# Tuning a minibinder against biotin carboxyl carrier protein

The target, a bacterial biotin carboxyl carrier protein: MSDEIDFDEILGKYHSDPYEYVDIFASHTGKVRFLVEEGSSIEAVSGEWKHIPGTALFEITRERNPKKVTALTNGVVSSLCSEHEGCFVEAGEKLMTIRHPLKKKEIIESILKEVLFIFHAPERAKYFFSLDVQSRIEKKSAREVSIKPGDEIIIMSLMKRDTPVYYSGEKGVIHSVYFTPGVSVDQGAPLIGVCPADKLPLIKKIITRVKADWDKKE

The starting design, a minibinder of 91 residues: DEEEYEITVDLYEDEDGDELVVITVEDDEYRMSVAFSEGRSPRERAYIYSLLRAMMRGRGLRRRLRRLLRRIARRYPRFRRAIRRARRRLR

A model of the two together, with the target as the first chain:
């Protein structure tokens, strides 16, 4: 028995490698000058209004017009493609990798995305909950809103046309919401995470265990 | 439960060049976002207000969000009309 989800296996990988590796690519063709080295500490954009720019990573120059690229994530430069120093690169060329230490909530989100049924965006579009679902969320929390296959749960707004989106997954409750109504999301981006009602205690147990494990390290 | 929510504000420009201000409320387990802009239809505004009401049921969030809305209107006057409209709906 044990649950169909092996908590020790899932948590073990985050205990052994509690990082996300973020690749940084050239946005356009140009001559590269690195402003950091392997092992450099990197700070992401910060401030209450995200107004403090992150660490400058490199400068890329096209037609004598230099552009400084700053970090959007924090961590350490784990590898740097030093062969590109002073060289022209094409758009899309990988320049470095930042090793980002995962925070408690990032680990929880990652685990939830592995164990919840994730309903994905079929198109790059703006999304809204259907009127019925939105009404129920307003009266109670999303996690108390049950949906089943065939329900119209979401309205996709694309090119000023509204198209109903029908839920195709297993019956459950809306545990997580990943989209913001009125903000475009890419095709394939997560919209909601759904959990069968009988598995909610299992999800709570996972979250509790992550909190216990990572609160002690902080 | 003594945890406090983290609230962040982001400016976002959609594909049509329209600016949005996005408010995100989150803790370790909970995350919800709402986007304000001028020029939203009455239908879109109703969804925004519904989300704000849902957010305001969160512990300690009503006062913080009402204060934040005033700060946003002051810092970004271009959203003032949308913010003022929302505040009237949430009294």
């Amino acid at each position: 028995m044990s649950d169909e989800i092996d908590f020790d296996e899932i948590l073990g990988k985050y205990h052994s490698d509690p990082y996300e590796y973020v690749d940084i690519f050239a946005s356009h063709t140009g001559k590269v000058r690195f402003l950091v080295e392997e092992g450099s500490s990197i700070e992401a954009v910060s401030g209450e209004w995200k107004h403090i720019p992150g660490t400058a990573l490199f400068e890329i120059t096209r037609e004598r017009n230099p552009k400084k690229v700053t970090a959007l994530t924090n961590g350490v430069v784990s590898s740097l493609c030093s062969e590109h120093e002073g060289c022209f690169v094409e758009a899309g060329e990988k320049l470095m990798t930042i090793r980002h230490p995962l925070k408690k909530k990032e680990i929880i989100e990652s685990i939830l995305k592995e164990v919840l049924f994730i309903f994905h965006a079929p198109e790059r579009a703006k999304y809204f909950f259907s009127l019925d679902v939105q009404s129920r969320i307003e009266k109670k929390s999303a996690r108390e809103v049950s949906i089943k296959p065939g329900d119209e749960i979401i309205i996709m707004s694309l090119m000023k046309r509204d198209t109903p989106v029908y839920y195709s997954g297993e019956k459950g409750v809306i545990h997580s919401v990943y989209f913001t109504p009125g903000v475009s999301v890419d095709q394939g981006a997560p919209l909601i995470g759904v959990c069968p009602a009988d598995k909610l205690p299992l999800i709570k147990k996972i979250i509790t265990r992550v909190k216990a494990d990572w609160d002690k390290k902080e | 439960d003594e945890e406090e929510y983290e609230i962040t504000v982001d400016l976002y420009e959609d594909e049509d060049g329209d600016e949005l201000v996005v408010i995100t409320v989150e803790d370790d387990e909970y995350r919800m976002s709402v986007a304000f802009s001028e020029g939203r239809s009455p239908r879109e505004r109703a969804y925004i207000y519904s989300l704000l009401r849902a957010m305001m049921r969160g512990r300690g969030l009503r006062r913080r969000l009402r204060r934040l809305l005033r700060r946003i209107a002051r810092r970004y006057p271009r959203f003032r009309r949308a913010i003022r409209r929302a505040r009237r709906r949430l009294r």

The site is broad. The binder's first helix lies across the target's Phe128, Gln134 and Glu138, and its second helix meets the target loop carrying Trp49 and Lys50. Acidic residues on its strands and loops face the target's Lys50, Lys104, Lys105, Arg124 and Lys211.

Every structure and every verdict on binding here is computed rather than measured. Each round starts from the best design so far, the parent, and changes carry forward only when they improve on it.

## Aromatic contacts and the binder's strands

The first round takes binder tyrosine 76 to phenylalanine, and the predicted consequence is essentially preserved binding. Either ring rests against the target's Trp49, so the hydroxyl appears dispensable. A tie leaves the parent in place.

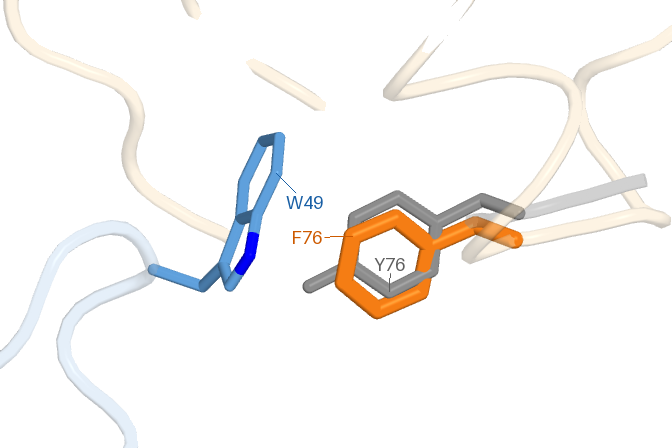
Binder tyrosine 76 (old side chain, gray) to phenylalanine (new side chain, orange), with the target's Trp49 in blue. Dashes in these pictures mark polar contacts in a single prediction; some don't hold up in repeat predictions, and the text doesn't count them.

Once aspartate 10 is changed to tryptophan, the modelled interaction weakens. The aspartate both touches the target's Lys50 and forms a salt bridge with it. The indole keeps the touch but cannot answer the charge, which is probably what this position is for.

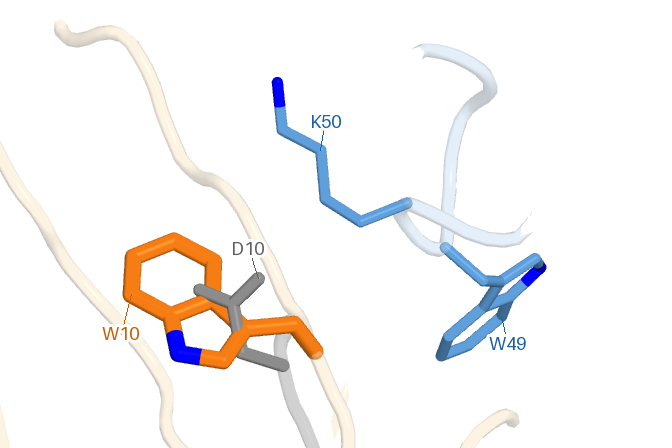
Binder aspartate 10 to tryptophan, beside the target's Trp49 and Lys50.

With valine 22 changed to alanine, predicted affinity holds about steady. The valine, on the second strand, only grazes the target's Thr180. Alanine has no lasting contact, while binder Ser33 picks up a hydrogen bond to that threonine. Little seems to depend on this exchange, and valine stays.

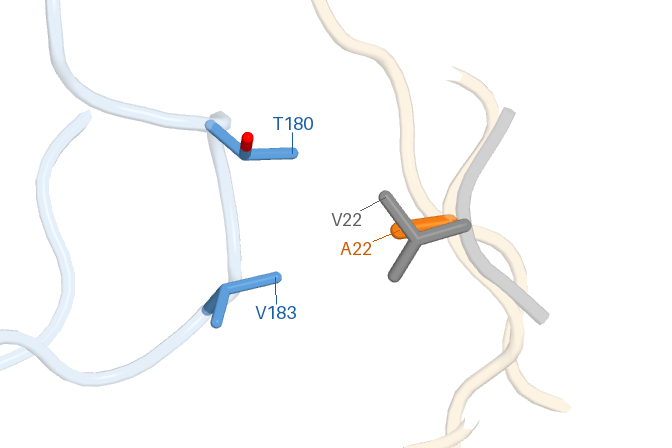
Binder valine 22 to alanine, with the target's Thr180 and Val183.

After glutamate 15 goes to tyrosine, the computed affinity is lower. This loop glutamate forms a salt bridge with the target's Arg124 and a hydrogen bond with its Ser184, whereas tyrosine simply lies against them and neighbouring Val185. Binder Asp14 and Asp16 find new polar partners, but the first helix sheds contacts with the target's Ile137 and Glu138. Added surface seems a poor substitute for the charge pair.

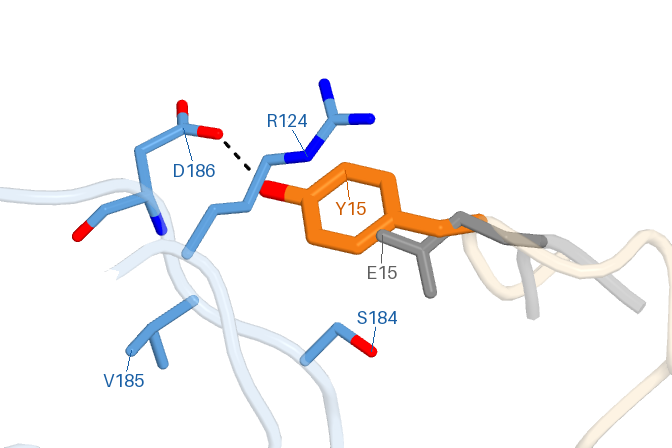
Binder glutamate 15 to tyrosine, with the target's Arg124, Ser184, Val185 and Asp186.

Consider leucine 11 to proline. Relative to the parent, predicted affinity is raised. The leucine has no persistent contact with the target, while the proline sits against its Lys50. Proline often disturbs a strand, but here the new contact, or perhaps a stiffer local backbone, may repay that cost. Pro11 joins the parent.

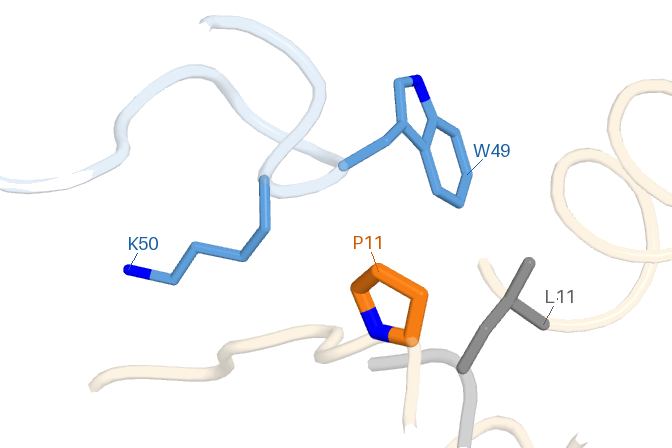
Binder leucine 11 to proline, near the target's Trp49 and Lys50.

## The helices and the acidic loop

The binder with glutamate 44 changed to glutamine is predicted to engage the target less tightly than the parent does. Both side chains lean on the target's Phe128, and the only contact lost is elsewhere, between binder Leu68 and target Trp49. The missing charge may matter, but the local contacts do not explain the result.

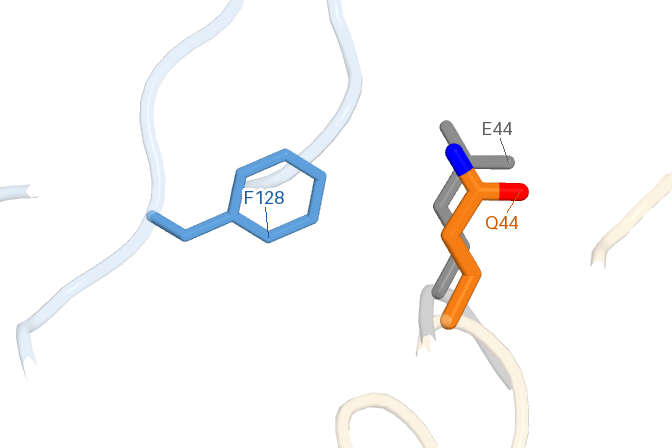
Binder glutamate 44 to glutamine, with the target's Phe128.

Changing leucine 68 to phenylalanine has the predicted consequence of greatly weakened binding. From the second helix, leucine nestles against the target's Trp49; the ring gives that up and merely brushes target Glu48. Binder Arg57 also loses its hydrogen bond to the target backbone at Ile137. Perhaps the larger, stiffer side chain fits badly enough to disturb how the binder sits.

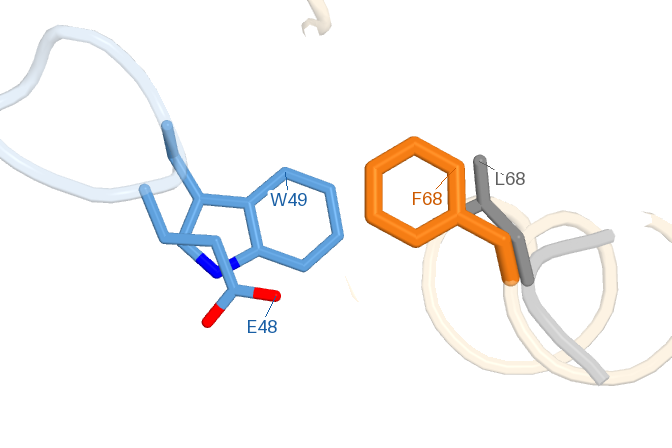
Binder leucine 68 to phenylalanine, with the target's Glu48 and Trp49.

Once aspartate 27 to glutamate, glutamate 29 to isoleucine and arginine 57 to histidine are introduced together, the computed interaction weakens. Binder Glu27 gains a salt bridge to the target's Arg143, but position 29 gives up its bridges to target Arg143 and Lys211, leaving nonpolar contact with target Ile108 and Ile207. Binder Asp28 also loses its bridge to target Lys104. The long Arg57 donates hydrogen bonds to the target backbone at Ile137, Glu138 and Lys140, where histidine makes no lasting contact. The polar losses plausibly outweigh the gains, though no single change can be blamed.

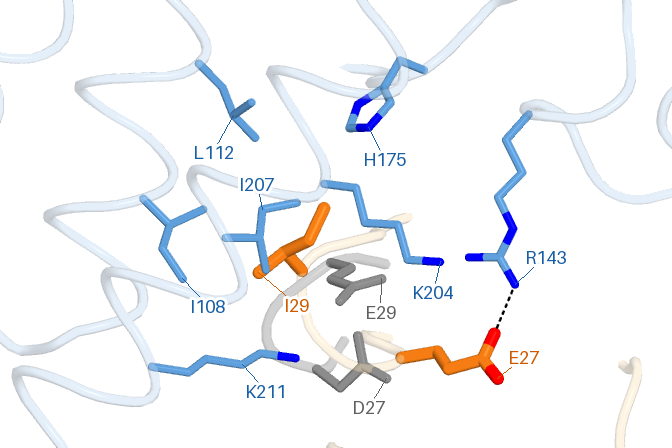
Binder glutamate 29 to isoleucine and aspartate 27 to glutamate, with target residues including Ile108, Arg143, Ile207 and Lys211.

With leucine 51 changed to serine, predicted affinity rises. Leucine presses against the target's Gln134 and Pro181, whereas serine hydrogen-bonds to that glutamine, and binder Ser33 gains a hydrogen bond to target Thr180. A small hydroxyl probably suits this polar spot better than a bulky hydrocarbon. Binder Leu68 parts from target Trp49 here too, so losing that contact need not be costly in itself. Ser51 is carried forward.

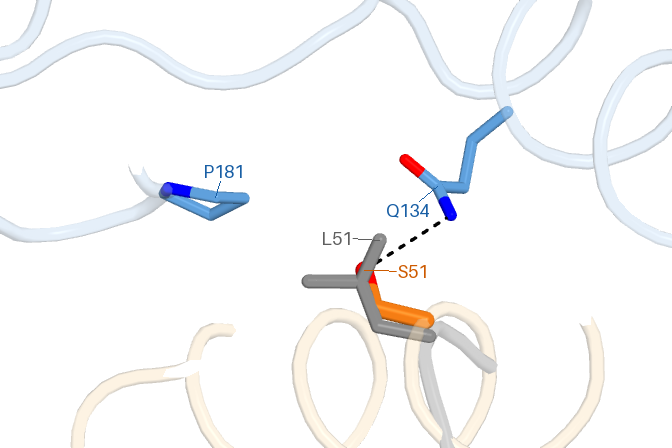
Binder leucine 51 to serine, with the target's Gln134 and Pro181.

After glutamate 13 to arginine, glutamate 44 to glutamine and serine 50 to glycine, the expected affinity is lower. Position 13 stays clear of the target, and position 44 still meets its Phe128. Glycine forfeits the serine's hydrogen bonds to target Gln134 and Glu138 and may loosen the helix, while binder Arg53 no longer rests against that glutamate. Glutamine 44 was already unfavorable alone, so we cannot assign the loss to glycine.

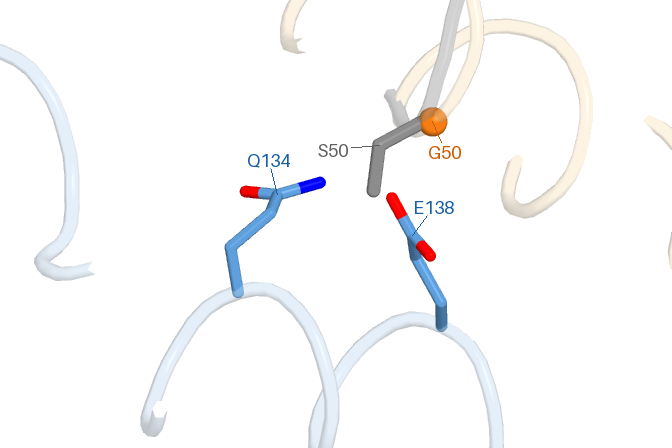
Binder serine 50 to glycine, with the target's Gln134 and Glu138.

## The first strand, the Gln134 patch and the lysines

Consider tyrosine 12 to glutamate. Predicted affinity is neither appreciably raised nor lowered. The ring's contact with the target's Val183 disappears, as does the hydrogen bond from binder Ser33 to target Thr180. Neither looks essential, and the parent stays as it is.

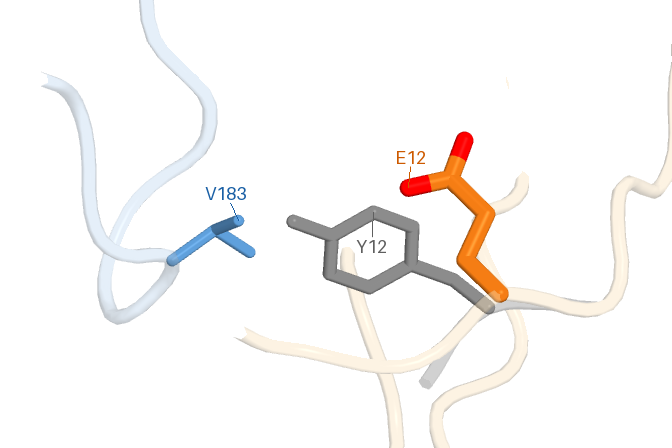
Binder tyrosine 12 to glutamate, with the target's Val183.

The binder with serine 50 changed to arginine is modelled as holding the target less tightly than the parent does. Arginine replaces the hydrogen bonds to target Gln134 and Glu138 with a salt bridge to the latter, and binder Glu44 gains a bridge to target Lys126. However, binder Ser51 loses its bond to target Gln134, and the acidic loop loses some packing against target Lys104 and Lys211. The extra bulk probably disrupts a close fit, despite the complementary charge.

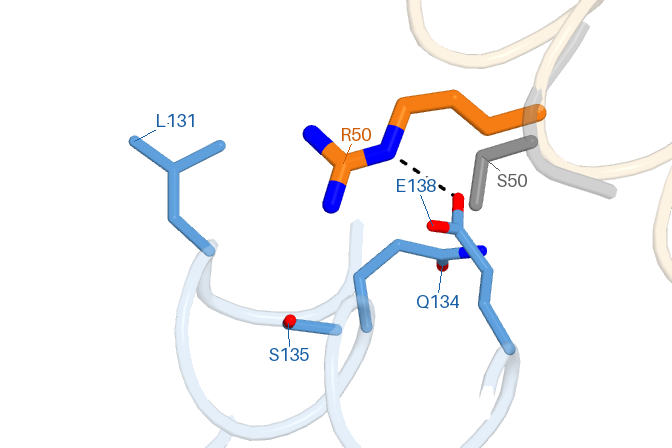
Binder serine 50 to arginine, with the target's Leu131, Gln134, Ser135 and Glu138.

The next round combines aspartate 28 to glutamine, serine 50 to histidine and arginine 53 to histidine, and the predicted consequence is much weaker binding. Binder Gln28 touches the target's Ile108 and Lys211 but lacks the salt bridge to its Lys104. Binder His53 likewise touches target Glu138 without the arginine's bridge. His50 still hydrogen-bonds to that glutamate, but neither it nor binder Ser51 bonds to target Gln134. A new bond from binder Arg57 to the target's Lys139 backbone apparently cannot compensate, and the individual costs cannot be separated.

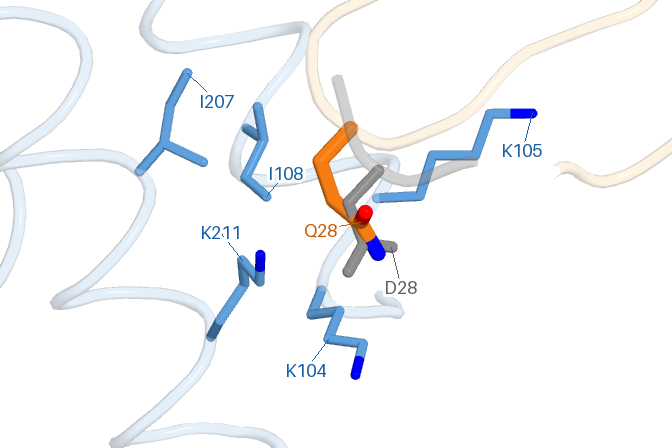
Binder aspartate 28 to glutamine, with target residues including Lys104, Ile108 and Lys211.

Once tyrosine 12 to glutamate, glutamate 19 to glutamine and valine 21 to leucine are introduced, the predicted interaction strengthens. Position 12 again lets go of the target's Val183, and positions 19 and 21 make no sustained contact before or after, so the contacts offer no explanation. Glutamate 12 alone was neutral on this same parent, which points to the other changes or to the combination, perhaps acting through the binder's own fold. All three enter the parent.

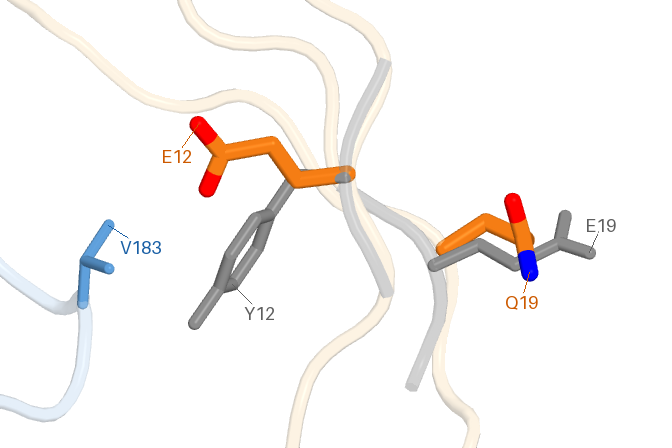
Binder tyrosine 12 to glutamate and glutamate 19 to glutamine, with the target's Val183.

With aspartate 28 changed to arginine, predicted affinity falls sharply. The aspartate lies among the target's Lys104, Ile108 and Lys211, forming a salt bridge with Lys104. Arginine instead brings positive charge close to Lys211. The binder shifts on the target: its Glu29 loses contact with target Ile207 and the bridge to Lys211, and its Arg71 leaves target Trp49. Repulsion in this basic patch is the likely cause.

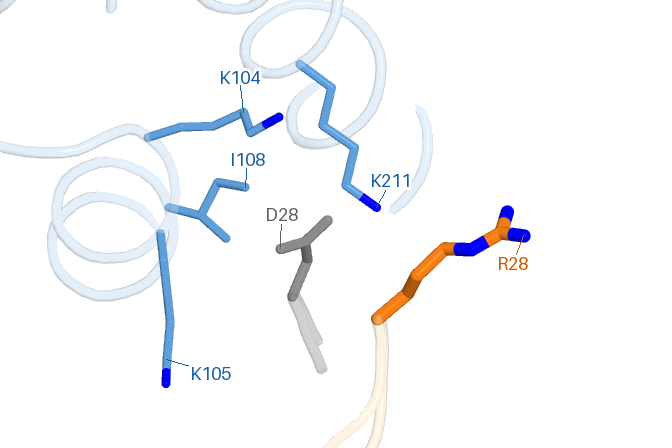
Binder aspartate 28 to arginine, with the target's Lys104, Lys105, Ile108 and Lys211.

After glutamate 13 to arginine on its own, the computed affinity is about the same. Neither side chain settles on the target, although binder Glu15 gains a hydrogen bond to target Ser184. This suggests that arginine 13 was a bystander in the earlier combination, albeit on a different parent. It is not kept.

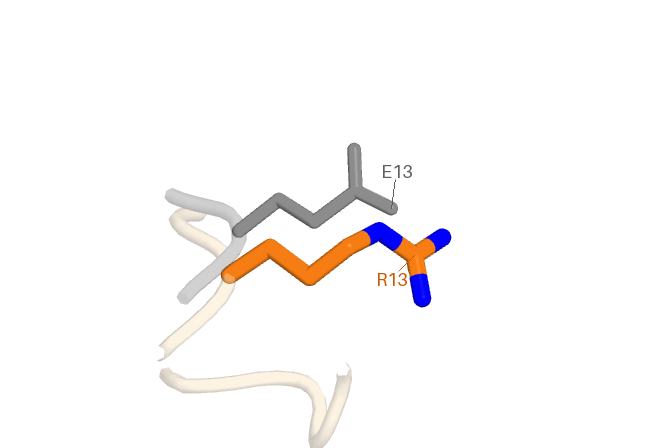
Binder glutamate 13 to arginine, with no target residue near enough to be shown.

## The interface as a whole

The best design overall: DEEEYEITVDPEEDEDGDQLLVITVEDDEYRMSVAFSEGRSPRERAYIYSSLRAMMRGRGLRRRLRRLLRRIARRYPRFRRAIRRARRRLR

It carries leucine 11 to proline, tyrosine 12 to glutamate, glutamate 19 to glutamine, valine 21 to leucine and leucine 51 to serine. It is predicted to bind far better than the starting design, and its interface is modelled with confidence.

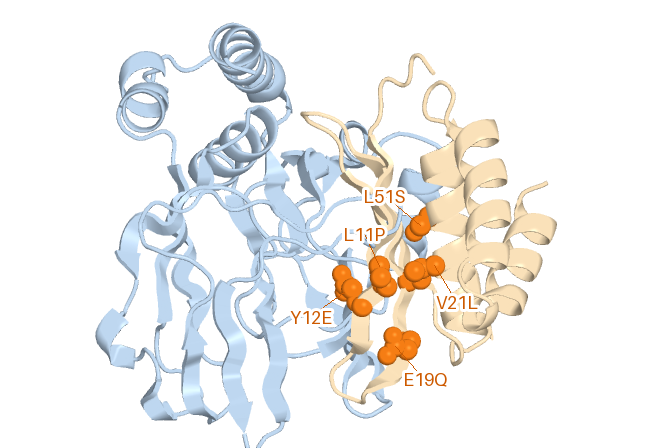
The whole final complex, with the target pale blue, the binder pale orange and the side chains that differ from the start as orange spheres.

The predictions favor acidic side chains opposite the target's basic ones: binder Asp10 at target Lys50, Glu15 at target Arg124 and especially Asp28 at target Lys104. Binder Glu29 pairs with target Lys211, and binder Glu6 and Glu26 with target Lys105, though none of these was tested alone.

Along the binder's first helix, they favor small hydrogen-bonding side chains, Ser50 and Ser51, at the target's Gln134 and Glu138, and glutamate over glutamine at position 44. The best model also keeps binder Tyr47 against target Phe128, with binder Arg53 and Arg57 reaching target Glu138 and the surrounding backbone. The target's Trp49 is covered by binder Arg71, Ile72, Arg75 and an aromatic ring at 76, while proline at binder position 11 suits the neighbouring Lys50.

Binder positions 12, 13 and 22 tolerate the substitutions tried. What the predictions discourage is positive charge at 28, aromatic rings in place of the acids at 10 and 15, a bulky side chain at 50 and phenylalanine at 68.